# Substitutions in a minibinder designed against a HicB-like antitoxin

The target was a HicB-like antitoxin of toxin-antitoxin system domain-containing protein from Bacillaceae.

Target sequence: MPMYKYYGVFSHDEGGVSVLFPDLKGCLTCGNDLKEAIEMSQDALGGYLLVSEKDNDDIPAPSSVKAIQVPEGASLIFVEVNTDNLRGAV

Starting binder sequence: NNKKVKELLRSFSSDDKKIMRYMVLKLLKMNEKDLKEKIKQIEEKIKKAKNEEMKKQLKEMLKVTEFVLKEKKNQ

Folding the sequences together gives this model.
Amino acid sequence: MPMYKYYGVFSHDEGGVSVLFPDLKGCLTCGNDLKEAIEMSQDALGGYLLVSEKDNDDIPAPSSVKAIQVPEGASLIFVEVNTDNLRGAV
Amino acid sequence: NNKKVKELLRSFSSDDKKIMRYMVLKLLKMNEKDLKEKIKQIEEKIKKAKNEEMKKQLKEMLKVTEFVLKEKKNQ
Repeated sequence: MPMYKYYGVFSHDEGGVSVLFPDLKGCLTCGNDLKEAIEMSQDALGGYLLVSEKDNDDIPAPSSVKAIQVPEGASLIFVEVNTDNLRGAV
Repeated sequence: NNKKVKELLRSFSSDDKKIMRYMVLKLLKMNEKDLKEKIKQIEEKIKKAKNEEMKKQLKEMLKVTEFVLKEKKNQ
């Protein structure tokens, strides 16, 4: 079953933690703290990929660490998902 | 099933809107109580958001969640 791994860019500010996946257009989310942001990022990444699978869209290959520009103060976290776990939610 | 919901999903056909399509599909499985709680959560996130792209997406999520709640009340 498909296991996907993509880097998310996690940015901290006064309002919480924002997450963007540079390889996936429009795949962004946020959390009140890092723990929630990780949970939300797993859901967002999985959901994006699940829809891509259902539509038979090409899924971009994940970029290596070297290919990703990380803004100052942001963290790069490798997020892993299995889309099978989300099929019942849709 | 619902024509208005199908029209909404069609409006989110581009790659950058896949998150919104996923969101709609999940919201359709939620009851009214959970949808109302989701609205409150999204509203609080909008107040805190500093990133304009994230704020725009949250506002879109809010409109969609309110729409789904309205459609459930009409059934």

All structures and outcomes described here were computational predictions, and none was confirmed by experiment.

1. The first candidate carried Lys45Val in helix 3 of the binder, where the lysine had rested against target Cys30 and formed a salt bridge with target Glu36. Its predicted binding was far weaker than that of the starting design, which remained the running best. The complex could not be modelled with confidence, but a short, neutral valine would be unable to maintain the salt bridge.

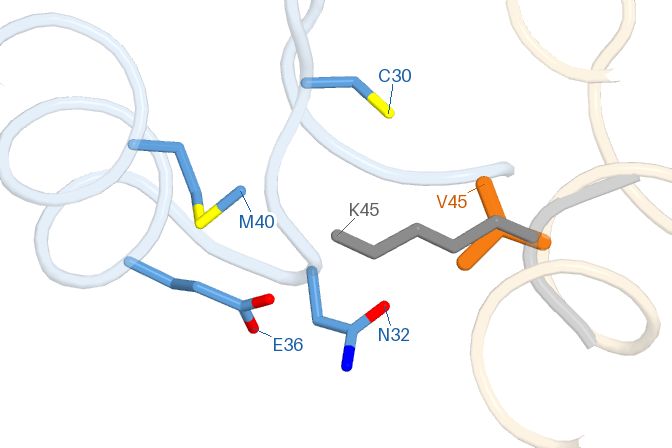
Lys45Val laid onto the earlier pose, with the old side chain in gray, the new one in orange, and target Cys30 and Glu36 in blue. In every panel, a dashed line is a polar contact in that particular model; a bond that most other predictions lack is treated as absent in the text.

2. Arg21Ser replaced an arginine in binder helix 2 that had contacted target Val51 and paired with target Asp55. When this substitution was made, predicted recognition of the target deteriorated sharply. Serine still touched Val51 but formed no salt bridge. Loss of the charge pair was the likely cause, although several contacts also shifted elsewhere.

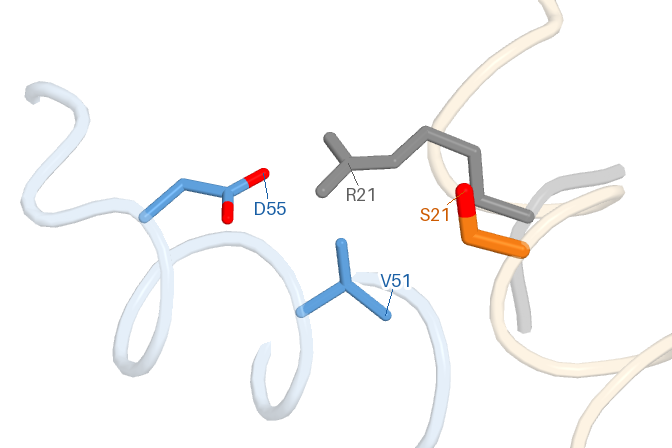
Arg21Ser with target Val51 and Asp55.

3. Met54Ile altered a residue in binder helix 4 that had lain against the target strand formed by Leu28, Thr29 and Cys30. Once it was introduced, the design was predicted to bind more tightly and became the running best. Isoleucine kept these contacts and added target Ser18, suggesting that its branched, nonpolar shape suited the strand surface. The gain came despite binder Lys45 leaving target Cys30 and binder Gln57 losing a hydrogen bond to the target Leu28 backbone.

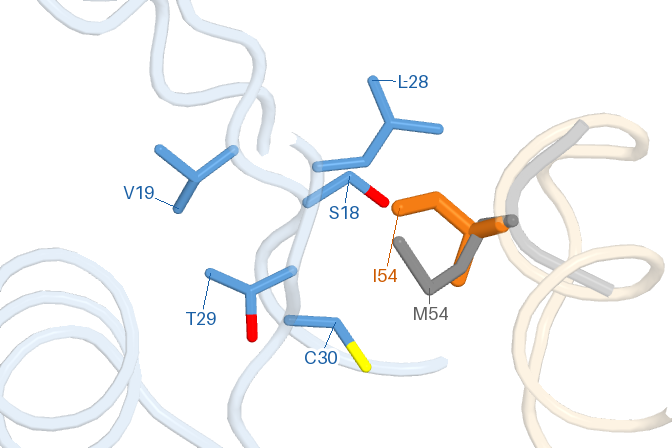
Met54Ile with target Ser18, Leu28, Thr29 and Cys30.

4. Tyr22Leu removed a helix 2 tyrosine that had hydrogen-bonded to target Asp43 and packed against target Asp43, Gly47 and Val90. With leucine, the binder was expected to grip the target far worse. No reliable binding arrangement emerged. Leucine lacks both the flat ring and the hydroxyl of tyrosine, and either loss may have mattered.

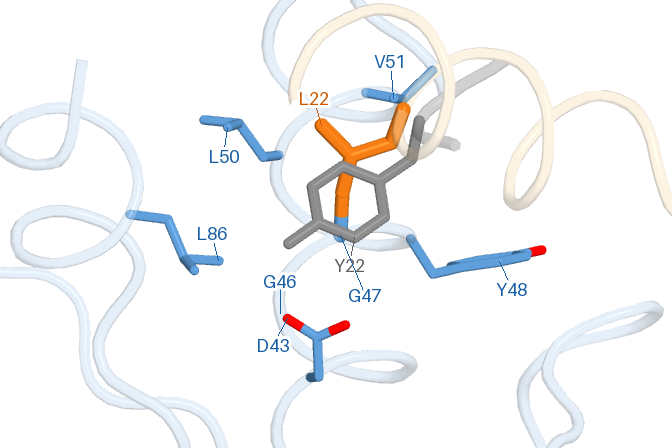
Tyr22Leu with target Asp43, Gly47 and Tyr48.

5. Ile19Phe changed a helix 2 residue that had nestled against target Cys27, Ala44 and Tyr48. The computed binding of this candidate was much weaker than that of the running best. Phenylalanine retained only the Ala44 contact, so its rigid ring probably fitted poorly where the compact isoleucine had sat.

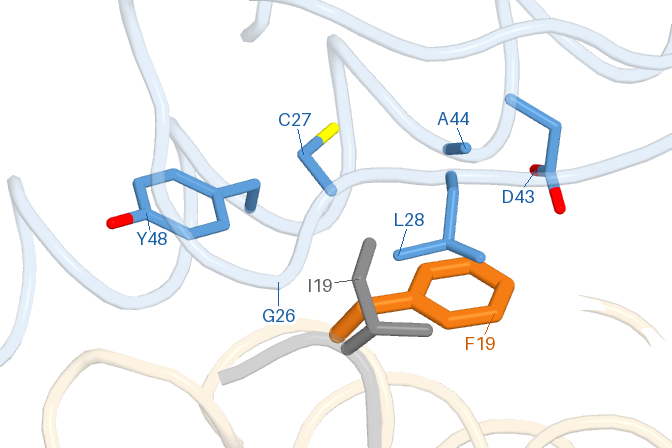
Ile19Phe with target Cys27, Ala44 and Tyr48.

6. Lys18Glu reversed a charge in helix 2. On the target, the lysine had touched Tyr48, Val51 and Asp57, hydrogen-bonded to Ser52 and formed a salt bridge with Asp57. After this change, modelled recognition deteriorated greatly. The binder could not be placed confidently, plausibly because attraction to Asp57 had given way to repulsion.

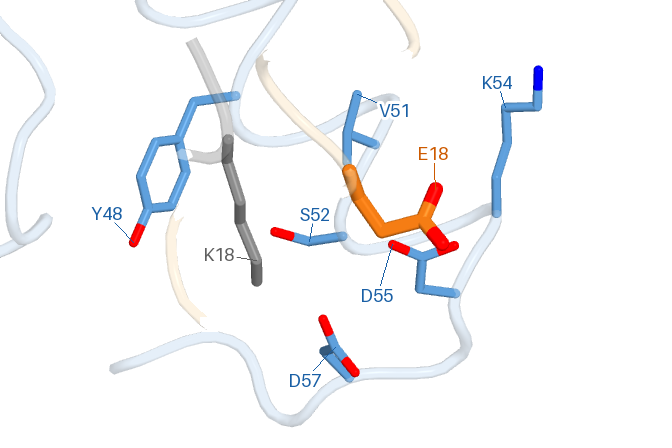
Lys18Glu laid onto the earlier pose, with target Tyr48, Val51, Ser52 and Asp57.

7. Ile54Thr replaced the helix 4 isoleucine that had covered target Ser18, Leu28, Thr29 and Cys30. Once threonine was in place, the design became a far weaker binder in the prediction. Only the Cys30 contact survived. Threonine is also branched but is smaller and more polar, suggesting that the site needed nonpolar bulk.

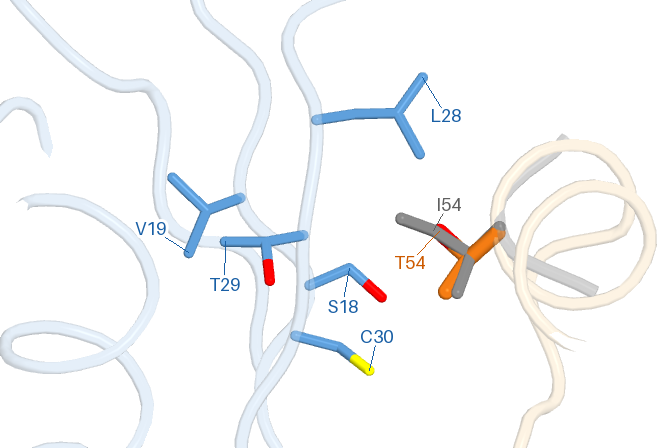
Ile54Thr with target Ser18, Leu28, Thr29 and Cys30.

8. Ile19Gln put a polar side chain in helix 2, where isoleucine had met target Cys27, Ala44 and Tyr48. With this substitution, the binder was predicted to grip the target less well. Glutamine kept Ala44 and hydrogen-bonded to the target Leu28 backbone, as did binder Gln57. These bonds apparently did not compensate for the lost packing against Cys27 and Tyr48.

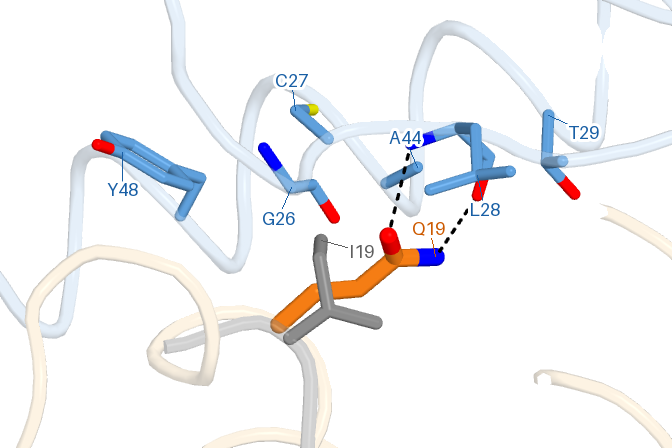
Ile19Gln with target Cys27, Leu28, Ala44 and Tyr48.

9. Lys29Arg exchanged basic residues in helix 2. At the target's C-terminus, the lysine had hydrogen-bonded to the backbone of Gly88 and Val90 and rested against Ala89 and Val90. Predicted binding was on par with that of the running best, and the substitution was not carried forward. Arginine reproduced these contacts, presumably because it too is a long hydrogen-bond donor.

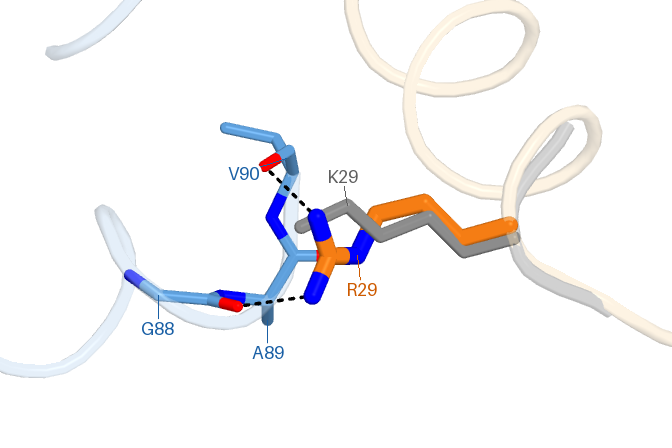
Lys29Arg with target Gly88, Ala89 and Val90.

10. Lys18Pro removed the helix 2 lysine that had engaged target Tyr48, Val51, Ser52 and Asp57. When it was made, computed recognition deteriorated. Proline touched only Tyr48, and binder Asp16 and Ile19 lost contact with target Lys25 and Cys27, respectively. Binder Arg21 took up a salt bridge with target Asp57, which may have partly offset the loss of the lysine.

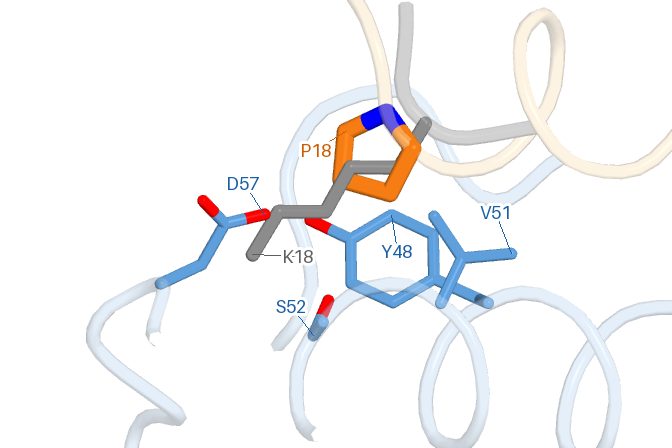
Lys18Pro with target Tyr48, Val51, Ser52 and Asp57.

11. Glu44Asp shortened a helix 3 side chain that had made no persistent contact with the target. Once it was introduced, the binder was predicted to be neither tighter nor weaker, and Glu44 was retained. Aspartate likewise stayed clear of the target, consistent with a conservative change outside the interface.

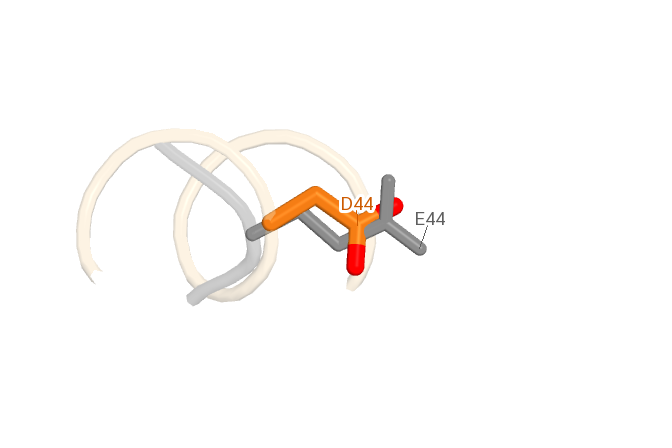
Glu44Asp, with no target residue near enough to be drawn.

12. Lys45Arg altered the helix 3 partner in the salt bridge with target Glu36. With arginine, the binder was expected to grip the target about as well, and the running best was unchanged. The bridge persisted, while binder Arg21 gained contact with target Val51 and binder Lys48 left target Gly15. Taken with Lys45Val, this suggested that the position needed a long, positive side chain.

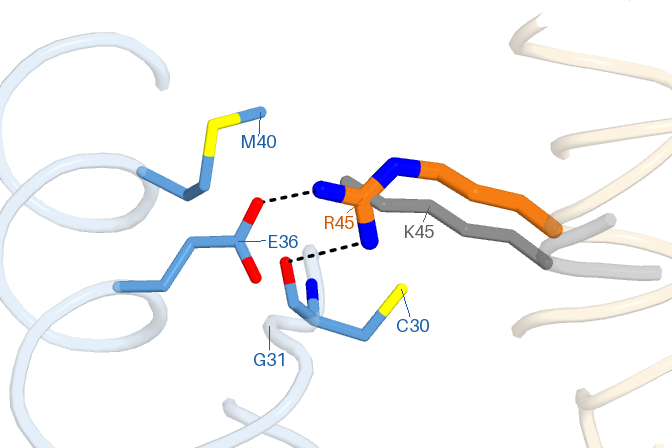
Lys45Arg with target Cys30, Glu36 and Met40.

13. Glu53Phe replaced a helix 4 glutamate that had leaned on target Leu28. The modelled binding of this candidate was far weaker than that of the running best. Phenylalanine found no lasting contact, and binder Lys48, Lys50 and Ile54 lost their packing against target Gly15, Asp13 and Leu28, respectively. The ring may therefore have unsettled the neighbouring stretch of the binder.

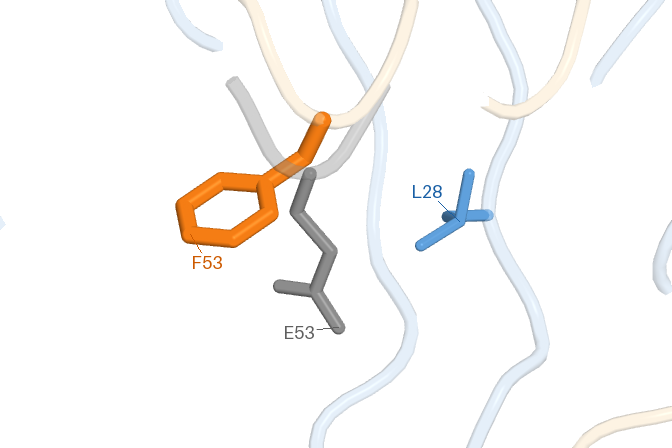
Glu53Phe with target Leu28.

14. Arg21Phe placed an aromatic ring in helix 2, where arginine had paired with target Asp55. Following this substitution, predicted recognition deteriorated severely. No dependable model of the complex was obtained. Since a small and a large neutral residue had both fared badly here, the missing positive charge was the likeliest explanation.

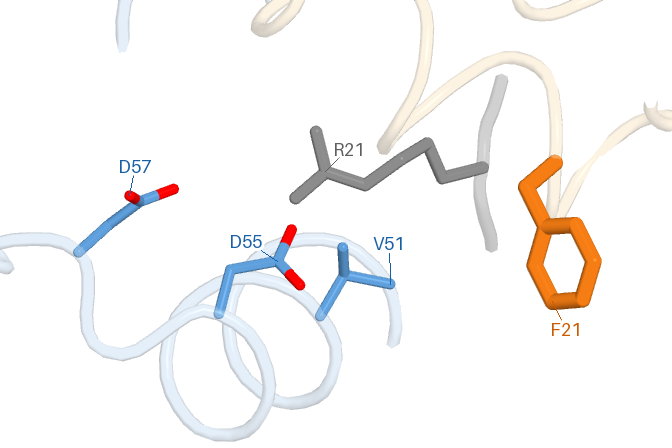
Arg21Phe with target Val51, Asp55 and Asp57.

15. Glu53Lys reversed the charge of the helix 4 residue that had contacted target Leu28. Once lysine was introduced, computed binding was neither tighter nor weaker, and the substitution was not kept. Lysine only grazed Leu28. Neither the negative charge nor this contact thus seemed essential, which pointed to phenylalanine itself as the problem in Glu53Phe.

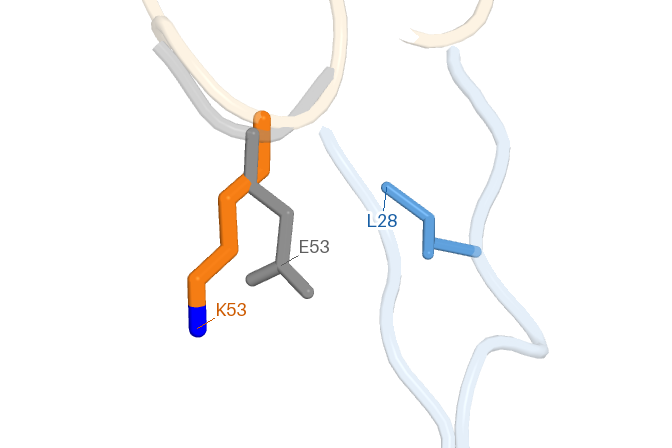
Glu53Lys with target Leu28.

16. Asp16Tyr changed a residue in the loop before binder helix 2 that had rested against target Lys25. With tyrosine, the binder was predicted to grip the target much less well. The ring lay against target Gly26 instead, binder Gln57 regained its hydrogen bond to the target Leu28 backbone, and binder Asp15 was no longer near target Asp57. Removing an acidic group from beside the positive Lys25 may have outweighed these changes.

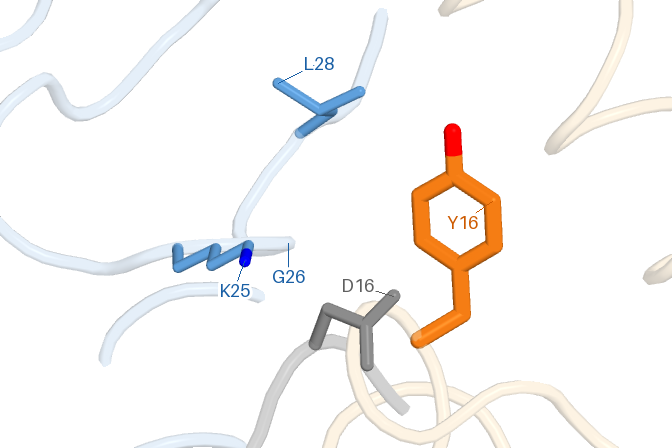
Asp16Tyr with target Lys25, Gly26 and Leu28.

17. Asp15Tyr, in the same loop, removed a negative charge that had sat close to the similarly charged target Asp57. Predicted binding was far weaker than that of the running best. Tyrosine settled against target Lys25 and Gly26, while binder Asp16, Glu53 and Ile54 lost contact with target Lys25, Leu28 and Thr29, respectively. The binder appeared to have shifted, at a cost exceeding any relief from repulsion.

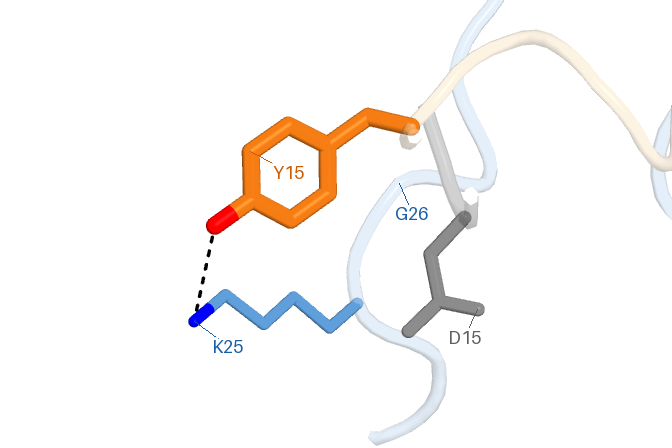
Asp15Tyr with target Lys25 and Gly26, the old binder laid onto the new pose.

18. Ile19Tyr replaced the helix 2 isoleucine adjoining target Cys27, Ala44 and Tyr48. When it was made, modelled recognition deteriorated. Like phenylalanine and glutamine, tyrosine kept only Ala44 of these partners, again suggesting a site shaped for isoleucine. The contacts did not explain why tyrosine cost less than phenylalanine.

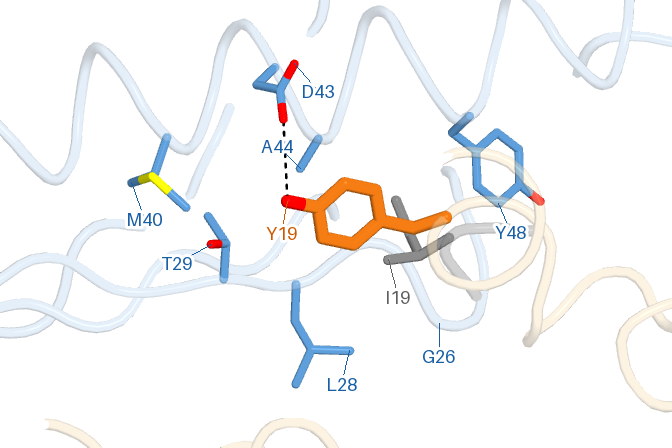
Ile19Tyr with target Leu28, Ala44 and Tyr48.

19. Ala49Phe enlarged a residue in the loop between binder helices 3 and 4 that had made no stable target contact. Once it was introduced, the design was predicted to bind more tightly and became the running best. The ring packed against target Asp13, Gly15, Gly16, Val17 and Cys30. The backbone of binder Lys48 hydrogen-bonded to that of target Gly15, while binder Lys50 formed a backbone hydrogen bond to target Asp13 and moved its packing to target Glu14. Phenylalanine probably filled an unused surface and drew the binder and target loops together.

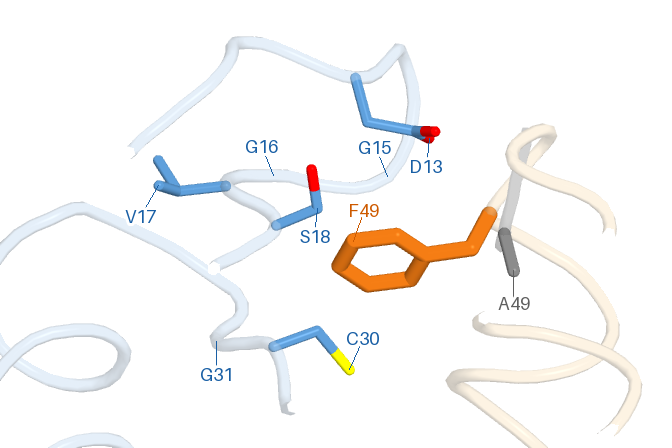
Ala49Phe with target Asp13, Gly15, Gly16, Val17 and Cys30.

The best design overall carried Met54Ile and Ala49Phe. It was predicted to bind far better than the starting design, and its interface was modelled with confidence.

Final binder sequence: NNKKVKELLRSFSSDDKKIMRYMVLKLLKMNEKDLKEKIKQIEEKIKKFKNEEIKKQLKEMLKVTEFVLKEKKNQ

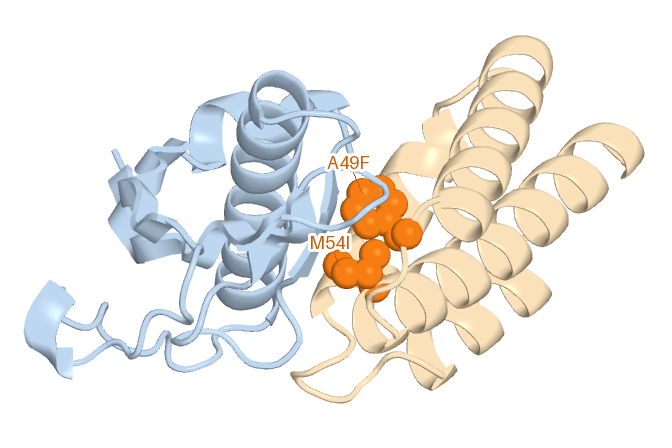
The final complex, with the target in pale blue, the binder in pale orange, and the Met54Ile and Ala49Phe side chains as orange spheres.

Against this target, the predictions favored closely fitted nonpolar side chains: isoleucine at binder position 54 over the target strands, phenylalanine at 49 beside the target's Asp13 to Gly16 loop, and isoleucine at 19 against target Cys27, Ala44 and Tyr48. They also favored tyrosine at binder position 22, which combined packing with a hydrogen bond to target Asp43. Long, positive side chains were preferred at binder positions 18, 21 and 45, opposite target Asp57, Asp55 and Glu36, respectively. Lysine and arginine served about equally at 45, as they did at 29 beside the target's C-terminus.

The predictions disfavored removing the binder's charges at 18, 21 or 45, placing leucine at 22 or a small polar residue at 54, and using aromatic or polar replacements at 19. Aromatic rings were also costly at 15, 16 and 53, where they disturbed existing contacts. An added ring was favored only at 49, where it reached target surface that the original side chain had left uncovered.